Interviewer: The target is ADP-ribose pyrophosphatase from Bacteroidota: MKGIFNVRVYAIIINQANEVLLTDEHRFGTSFTKFPGGGLEYGEGLKDGLIREIREELNTEVCSMQHFYTTDFFQPSVFHENQQIISVYYRVNLNNYSHIQTQDEPFCFQQGAKEFAQEFRWKKITEFSPNDVSFPIDKYVANLIVAANTHRL

The starting minibinder is: MRIESNVKVNYGGKKYKVTLVIIKIKPGLSTFDVEVIHKGKVQKFTIIVEFVDGEPEIIYSDESLSDEIKQVVLHANKVLLAMGQ

Here is the predicted structure of the unmutated complex.
């Protein structure tokens, strides 16, 4: 049986107020926070896939992209014995930051009765930590972002 | 590297903070250390979860778990699966 690579691409988007963009989601009665992005589809390159995700989720265009981090260790899927995961992060600049509909607080979903909800939120990097994101690789990337904050991100 | 996930589960009209730490991964079986918090009350336990066709089932726990806590943990596992963890 051939193994499968599950490639995921994410954007680190920082505005002029030194705030990083987070995605708050609700699925299966469960709420969590991650960076914008998602799964790479067959037939697209990493940058094209992230441009598609940004267009779909934020309804805006990418201006520029620079590679930030890629997992460089074997990351087996917890759920699929023949699947491994590669997570790729880009620093992303957008054409327009003001068009992104954002919330001031995490998890502002109504009642949470919907099967799926997704909202966006700016977080000041000076107040940002691994505890602001839900998943292990995102927590590692959060540390990288915080460590770089003393200069320019 | 820490292999920790933190999610919030709404179940039975209650809100739970769930932390899952991956201890071991075997074909079709994963072991988690779990922390569940509701209104400041903390429950900690270790489970083995079997995955069949993408559906999680708790097949072992080192503590006696209520049906409610089992469902809370299973909801968190479904999210980890869906999010490519």
């Amino acid at each position: 049986m051939k193994g499968i690579f599950n490639v995921r691409v994410y954007a680190i988007i920082i505005n002029q107020a030194n705030e990083v963009l987070l995605t708050d989601e609700h699925r299966f009665g469960t709420s969590f926070t991650k960076f914008p992005g998602g799964g790479l589809e067959y037939g697209e390159g990493l940058k094209d896939g992230l441009i598609r995700e940004i267009r779909e989720e934020l309804n805006t265009e990418v201006c520029s992209m620079q590679h930030f981090y890629t997992t460089d260790f074997f990351q087996p899927s917890v759920f699929h014995e023949n699947q491994q995961i590669i997570s790729v992060y880009y620093r992303v600049n957008l054409n327009n930051y003001s068009h992104i509909q954002t919330q001031d607080e995490p998890f502002c979903f109504q009642q949470g009765a919907k099967e799926f909800a997704q909202e966006f939120r700016w977080k000041k990097i000076t107040e940002f930590s691994p505890n602001d994101v839900s998943f292990p690789i995102d927590k590692y990337v959060a540390n990288l972002i915080v460590a770089a904050n003393t200069h320019r991100l | 590297m820490r292999i920790e996930s933190n999610v919030k589960v709404n179940y039975g009209g209650k809100k739970y903070k769930v932390t899952l730490v991956i201890i071991k991964i075997k074909p079709g079986l994963s072991t988690f250390d779990v922390e569940v918090i509701h209104k400041g009350k903390v429950q900690k336990f270790t489970i083995i979860v079997e995955f069949v066709d993408g559906e999680p089932e708790i097949i072992y726990s080192d503590e006696s778990l209520s049906d409610e806590i089992k469902q809370v943990v299973l909801h968190a596992n479904k999210v980890l699966l869906a999010m490519g963890q």

Designer: All structures and binding effects here are computed, not measured.

Interviewer: What happens with arginine in place of the binder's Met83?

Designer: This helix methionine rests against the target's Arg27, Phe32, Lys34 and Phe135. Predicted binding is far weaker, with no reliable pose. A positive charge probably suits neither the aromatic rings nor the basic neighbours.

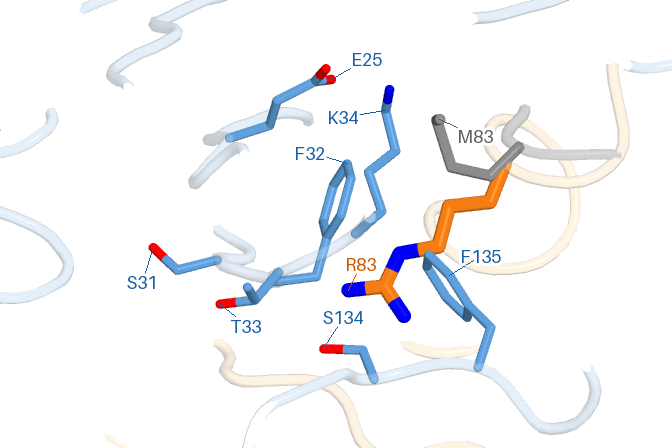
Arginine (orange) in place of Met83 (gray), overlaid on the parent's pose near target Phe32, Lys34 and Phe135 (blue). Only one of the repeated predictions is pictured each time, with dashes for its possible hydrogen bonds; the text counts only contacts that most of the models share.

Interviewer: And tryptophan in place of Ile25, with tyrosine in place of Val79?

Designer: Ile25, on the second strand, touches target Val78; Val79, on the helix, meets target Arg27, Phe28, Thr30, Phe32 and Phe135. The design ranks far lower. Its placement is uncertain, though either large ring might crowd the interface.

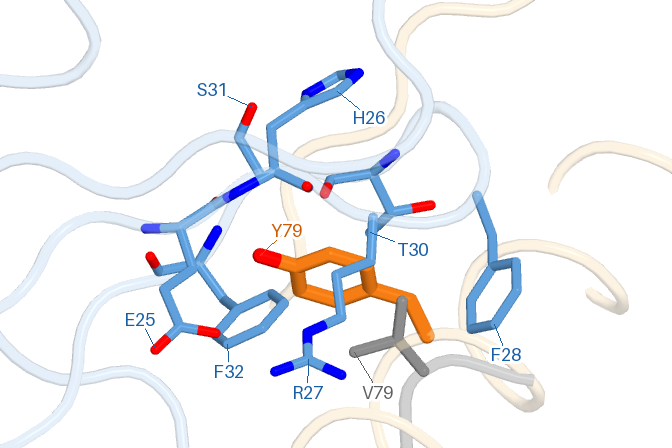
Tyrosine in place of Val79, overlaid on the parent's pose near target Phe28, Thr30 and Phe32.

Interviewer: Histidine in place of Pro27, plus tryptophan in place of Gly84?

Designer: Both sit in loops, Pro27 against target Glu81 and Gly84 grazing target Asn6, Arg8 and Ile85. This comes out far behind in the prediction, with no dependable pose to explain why.

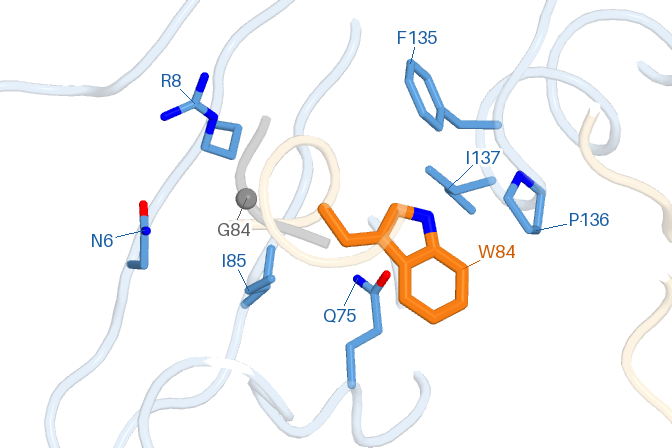
Tryptophan in place of Gly84, with target Asn6, Arg8 and Ile85.

Interviewer: What about valine in place of Lys8?

Designer: Lys8, on the first strand, pairs backbones with target Ser31 and touches target Phe107. The design is expected to be a much stronger binder and becomes the parent, the basis for further changes. Both contacts persist, so valine's preference for strands may steady the pairing.

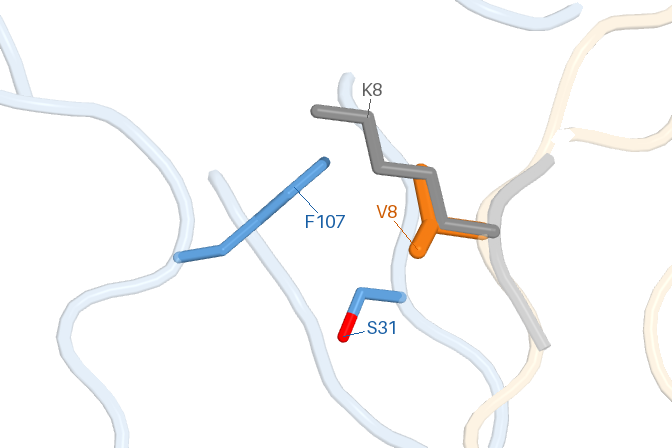
Valine in place of Lys8, with target Ser31 and Phe107.

Interviewer: Leucine in place of Val8, and asparagine in place of Val9?

Designer: Val8 holds those same contacts, while Val9 leans on target Thr30. Predicted binding is weaker. Leucine keeps the contacts and asparagine hydrogen-bonds to Thr30, but both give up a beta-branched side chain, which may loosen the strand.

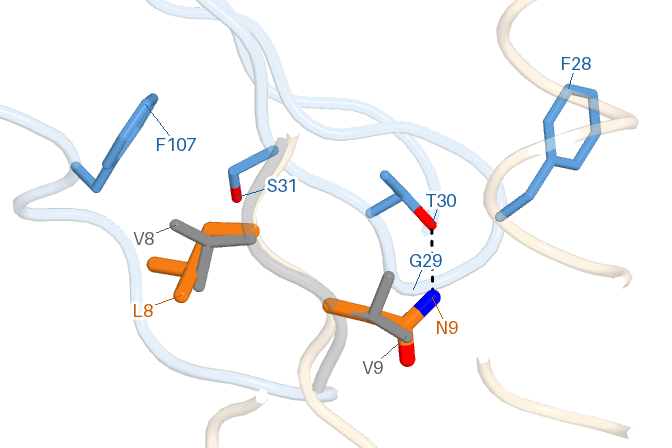
Leucine and asparagine in place of Val8 and Val9, with target Thr30, Ser31 and Phe107.

Interviewer: Glutamine in place of Asn10?

Designer: Asn10 continues the strand pairing at target Gly29. The ranking is essentially unchanged, and the parent stays. Glutamine makes the same backbone hydrogen bond, suggesting the side chain matters little.

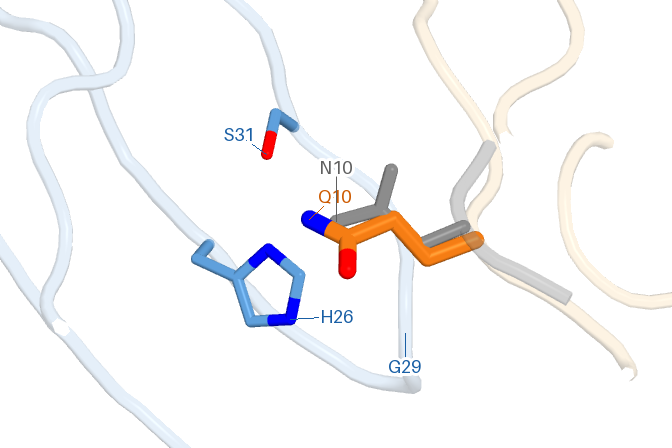
Glutamine in place of Asn10, with target Gly29.

Interviewer: Threonine in place of Val9, with aspartate in place of Met83?

Designer: Val9 touches target Thr30, and Met83 covers the patch around target Phe32. This ranks lower. Threonine hydrogen-bonds to Thr30; aspartate still meets target Phe32 and Phe135 and forms a salt bridge with Lys34, but approaches the target's negative Glu25. Repulsion or lost hydrophobic packing could outweigh the new bonds.

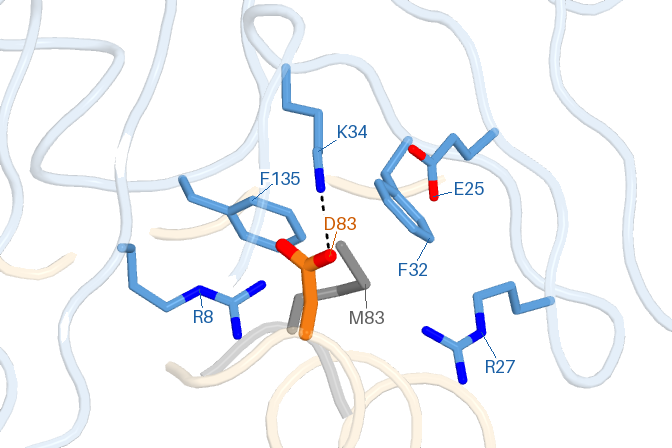
Aspartate in place of Met83, with target Glu25, Phe32, Lys34 and Phe135.

Interviewer: Tyrosine in place of His75, and glutamine in place of Gly84?

Designer: His75, on the helix, skims target Phe28, Gly29 and Thr30; Gly84 also makes only light contact. Predicted binding is much weaker. Glutamine hydrogen-bonds to target Asn6, Ser77 and Val78, but the binder's Gln85 loses target Val78 and Phe135. It may displace the tail, though tyrosine could contribute too.

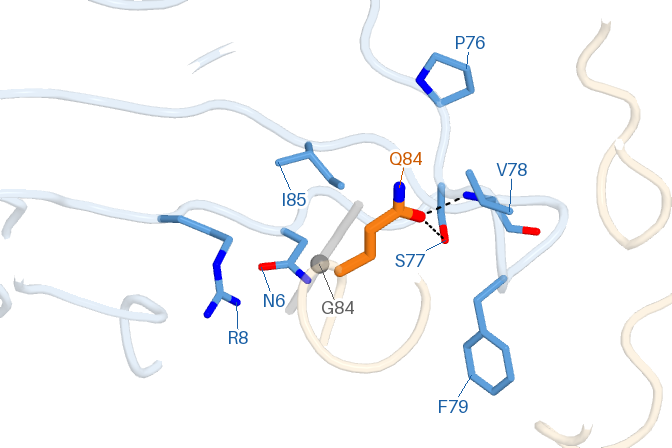
Glutamine in place of Gly84, with target Asn6, Ser77 and Val78.

Interviewer: How about isoleucine in place of Phe51?

Designer: Phe51, on the fourth strand, lies against target Phe79. The design comes out ahead in the prediction and is the new parent. Isoleucine keeps the contact, and the binder's Phe32 now reaches that ring too, perhaps because the smaller side chain lets it settle closer.

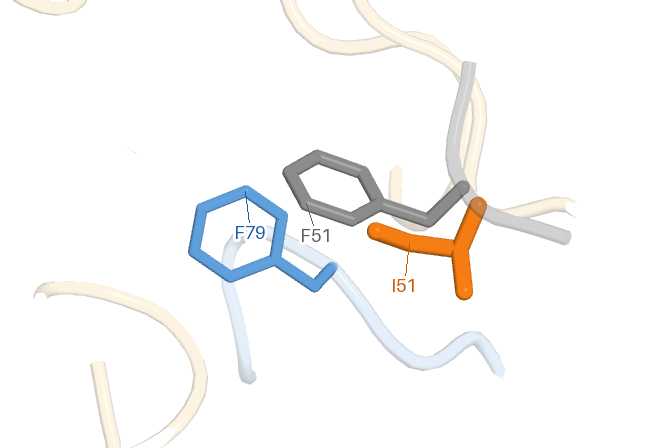
Isoleucine in place of Phe51, with target Phe79.

Interviewer: Serine in place of Val79?

Designer: In this parent, Val79 nestles among target Phe28, Thr30, Phe32 and Phe135. The design is expected to be a weaker binder. Serine reaches only Thr30 and Phe32, and is probably too small to fill the space.

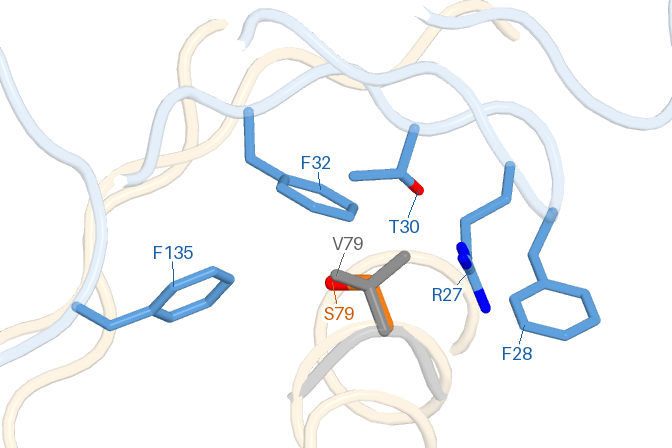
Serine in place of Val79, with target Phe28, Thr30, Phe32 and Phe135.

Interviewer: Asparagine in place of Ser5, plus tyrosine in place of Val49?

Designer: Both are strand residues, Ser5 brushing target Ser134 through Pro136 and Val49 just reaching target Phe79. This ranks far lower. Asparagine settles against Pro136, tyrosine gains nothing, and the binder's Pro27–Gly28 loop loses its contacts with target His80 and Phe79. Tyrosine's bulk may shift that loop, but the changes aren't separated.

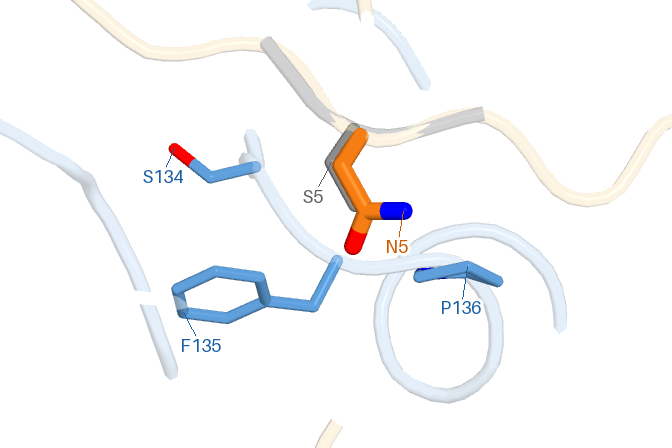
Asparagine in place of Ser5, with target Ser134, Phe135 and Pro136.

Interviewer: Glutamine in place of Val7, with phenylalanine in place of Leu80?

Designer: Val7, on the first strand, touches target Thr30; Leu80, on the helix, meets target Phe79 and Phe135. The pair comes out far behind in the prediction. Glutamine keeps Thr30 and phenylalanine adds target Val78 and Pro136, but the binder's Ile22 loses Val78 and the same loop contacts disappear. Crowding or a more polar strand could be responsible.

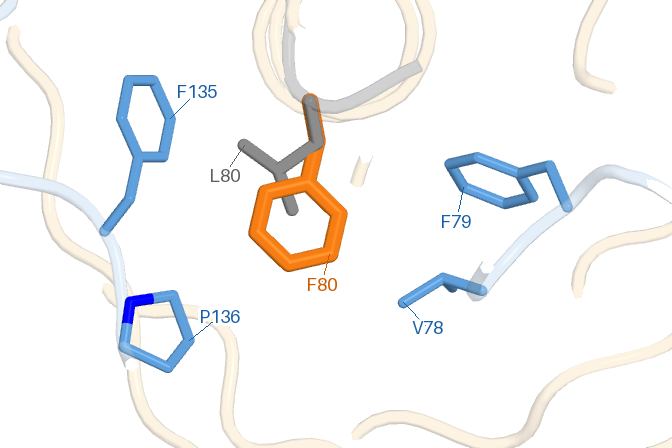
Phenylalanine in place of Leu80, with target Val78, Phe79, Phe135 and Pro136.

Interviewer: And alanine in place of Val79?

Designer: That valine sits among target Thr30 and three phenylalanines. Predicted binding is weaker. Like serine, alanine loses target Phe28 and Phe135, which suggests lost size matters more than polarity.

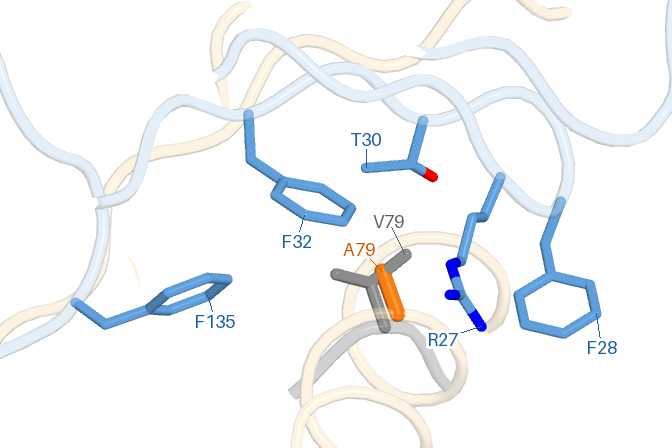
Alanine in place of Val79, with target Phe28, Phe32 and Phe135.

Interviewer: Leucine in place of Val49?

Designer: Val49 only grazes target Phe79. The design ranks lower. Leucine finds no lasting target contact, and the binder's Pro27–Gly28 loop again loses contacts. As with tyrosine, extra bulk may disturb nearby packing.

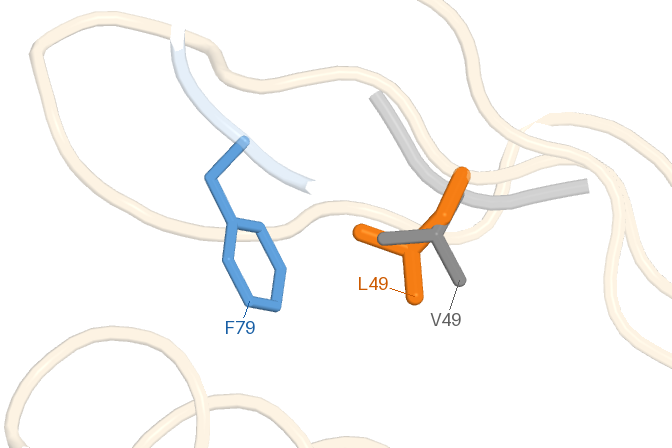
Leucine in place of Val49, with target Phe79.

Interviewer: What does tyrosine in place of Asn77 do?

Designer: Asn77, on the helix, sits at the edge of target Phe79. This is expected to be a much weaker binder. Tyrosine presses against Phe79, while the binder's Ile51 and Gly28 lose it, so the new ring seems to displace better contacts.

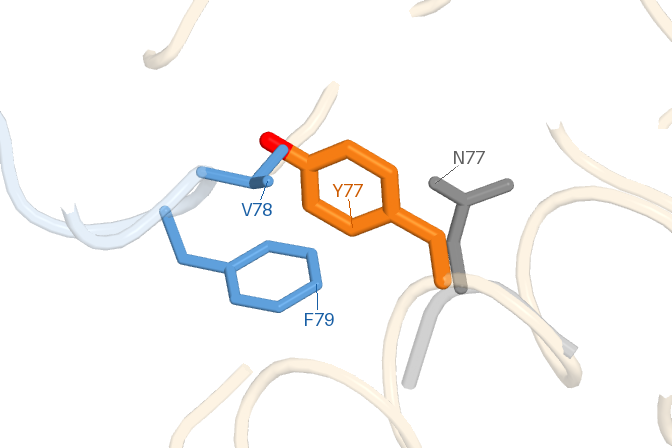
Tyrosine in place of Asn77, with target Val78 and Phe79.

Interviewer: Glutamate in place of Val7?

Designer: Val7 rests on target Thr30. Predicted binding is far weaker. Glutamate still touches Thr30, but the binder's Val8 loses target Phe107 and its Pro27–Gly28 loop loses contacts. Partly burying a charge beside the paired strand is probably costly.

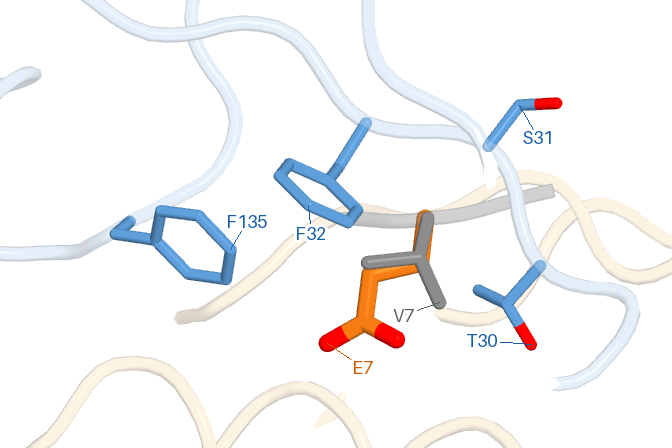
Glutamate in place of Val7, with target Thr30, Phe32 and Phe135.

Interviewer: Phenylalanine in place of Ile22, and asparagine in place of Pro27?

Designer: Ile22, on the second strand, touches target Val78; Pro27 lies against target His80 and Glu81. The design ranks higher and becomes the parent. Phenylalanine keeps Val78, and asparagine makes a backbone hydrogen bond to Glu81. The binder's Ile3 gains target Gln75 and Pro76, and its Ile25 gains target Phe79, although its Gly28 loses Phe79 and its Val79 loses target Phe28. Either change might improve the fit along this target loop.

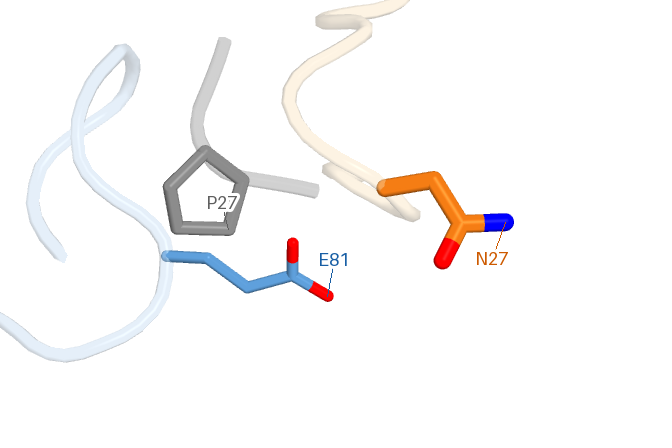
Asparagine in place of Pro27 near target Glu81, with the earlier binder overlaid on the new pose.

Interviewer: Serine in place of Asn27, with arginine in place of Lys78?

Designer: Asn27 bonds to target Glu81, and Lys78, on the helix, leans on target Phe28. The prediction is about level, so the parent stays. Both contacts survive, plausibly because one uses backbone and arginine resembles lysine.

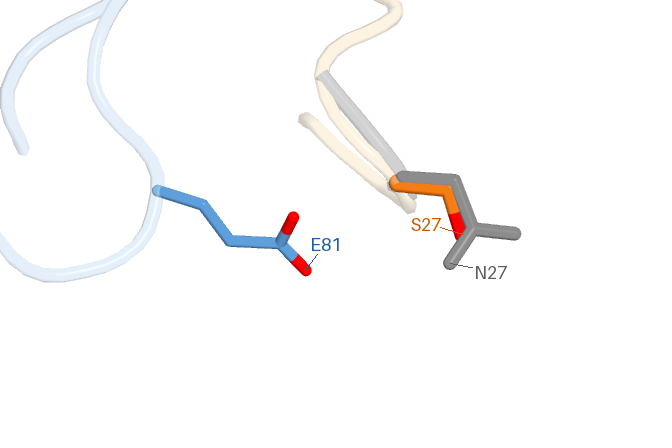
Serine in place of Asn27, with target Glu81.

Interviewer: Which design ranks highest overall?

Designer: The one with valine in place of Lys8, phenylalanine in place of Ile22, asparagine in place of Pro27 and isoleucine in place of Phe51. It ranks far above the start, with a confidently predicted interface: MRIESNVVVNYGGKKYKVTLVFIKIKNGLSTFDVEVIHKGKVQKFTIIVEIVDGEPEIIYSDESLSDEIKQVVLHANKVLLAMGQ

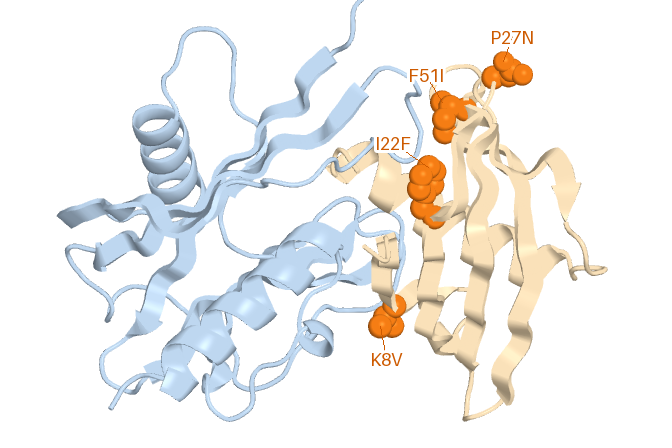
The final complex, with the target pale blue, the binder pale orange and the changed side chains as orange spheres.

Interviewer: What does this target want from a binder?

Designer: The predictions favor a first strand that pairs backbones with target Gly29, Ser31 and Ser134, with compact, hydrophobic valines at binder positions 7 to 9. On the binder's helix, they favor valine at 79 and methionine at 83 against the patch around target Phe32. The target's Val78 and Phe79 suit a hydrophobic cradle, here the binder's Phe22, Ile25, Phe32, Ile51 and Leu80, while asparagine or serine at binder position 27 bonds to target Glu81.

On the binder, they disfavor charge at 7 or 83, shrinking 79, and added bulk at 49 or 77. Larger residues at 79, 80 and 84 also look risky, though they appear only in paired changes. A new contact tends not to help when it costs the existing hold on target Val78 and Phe79.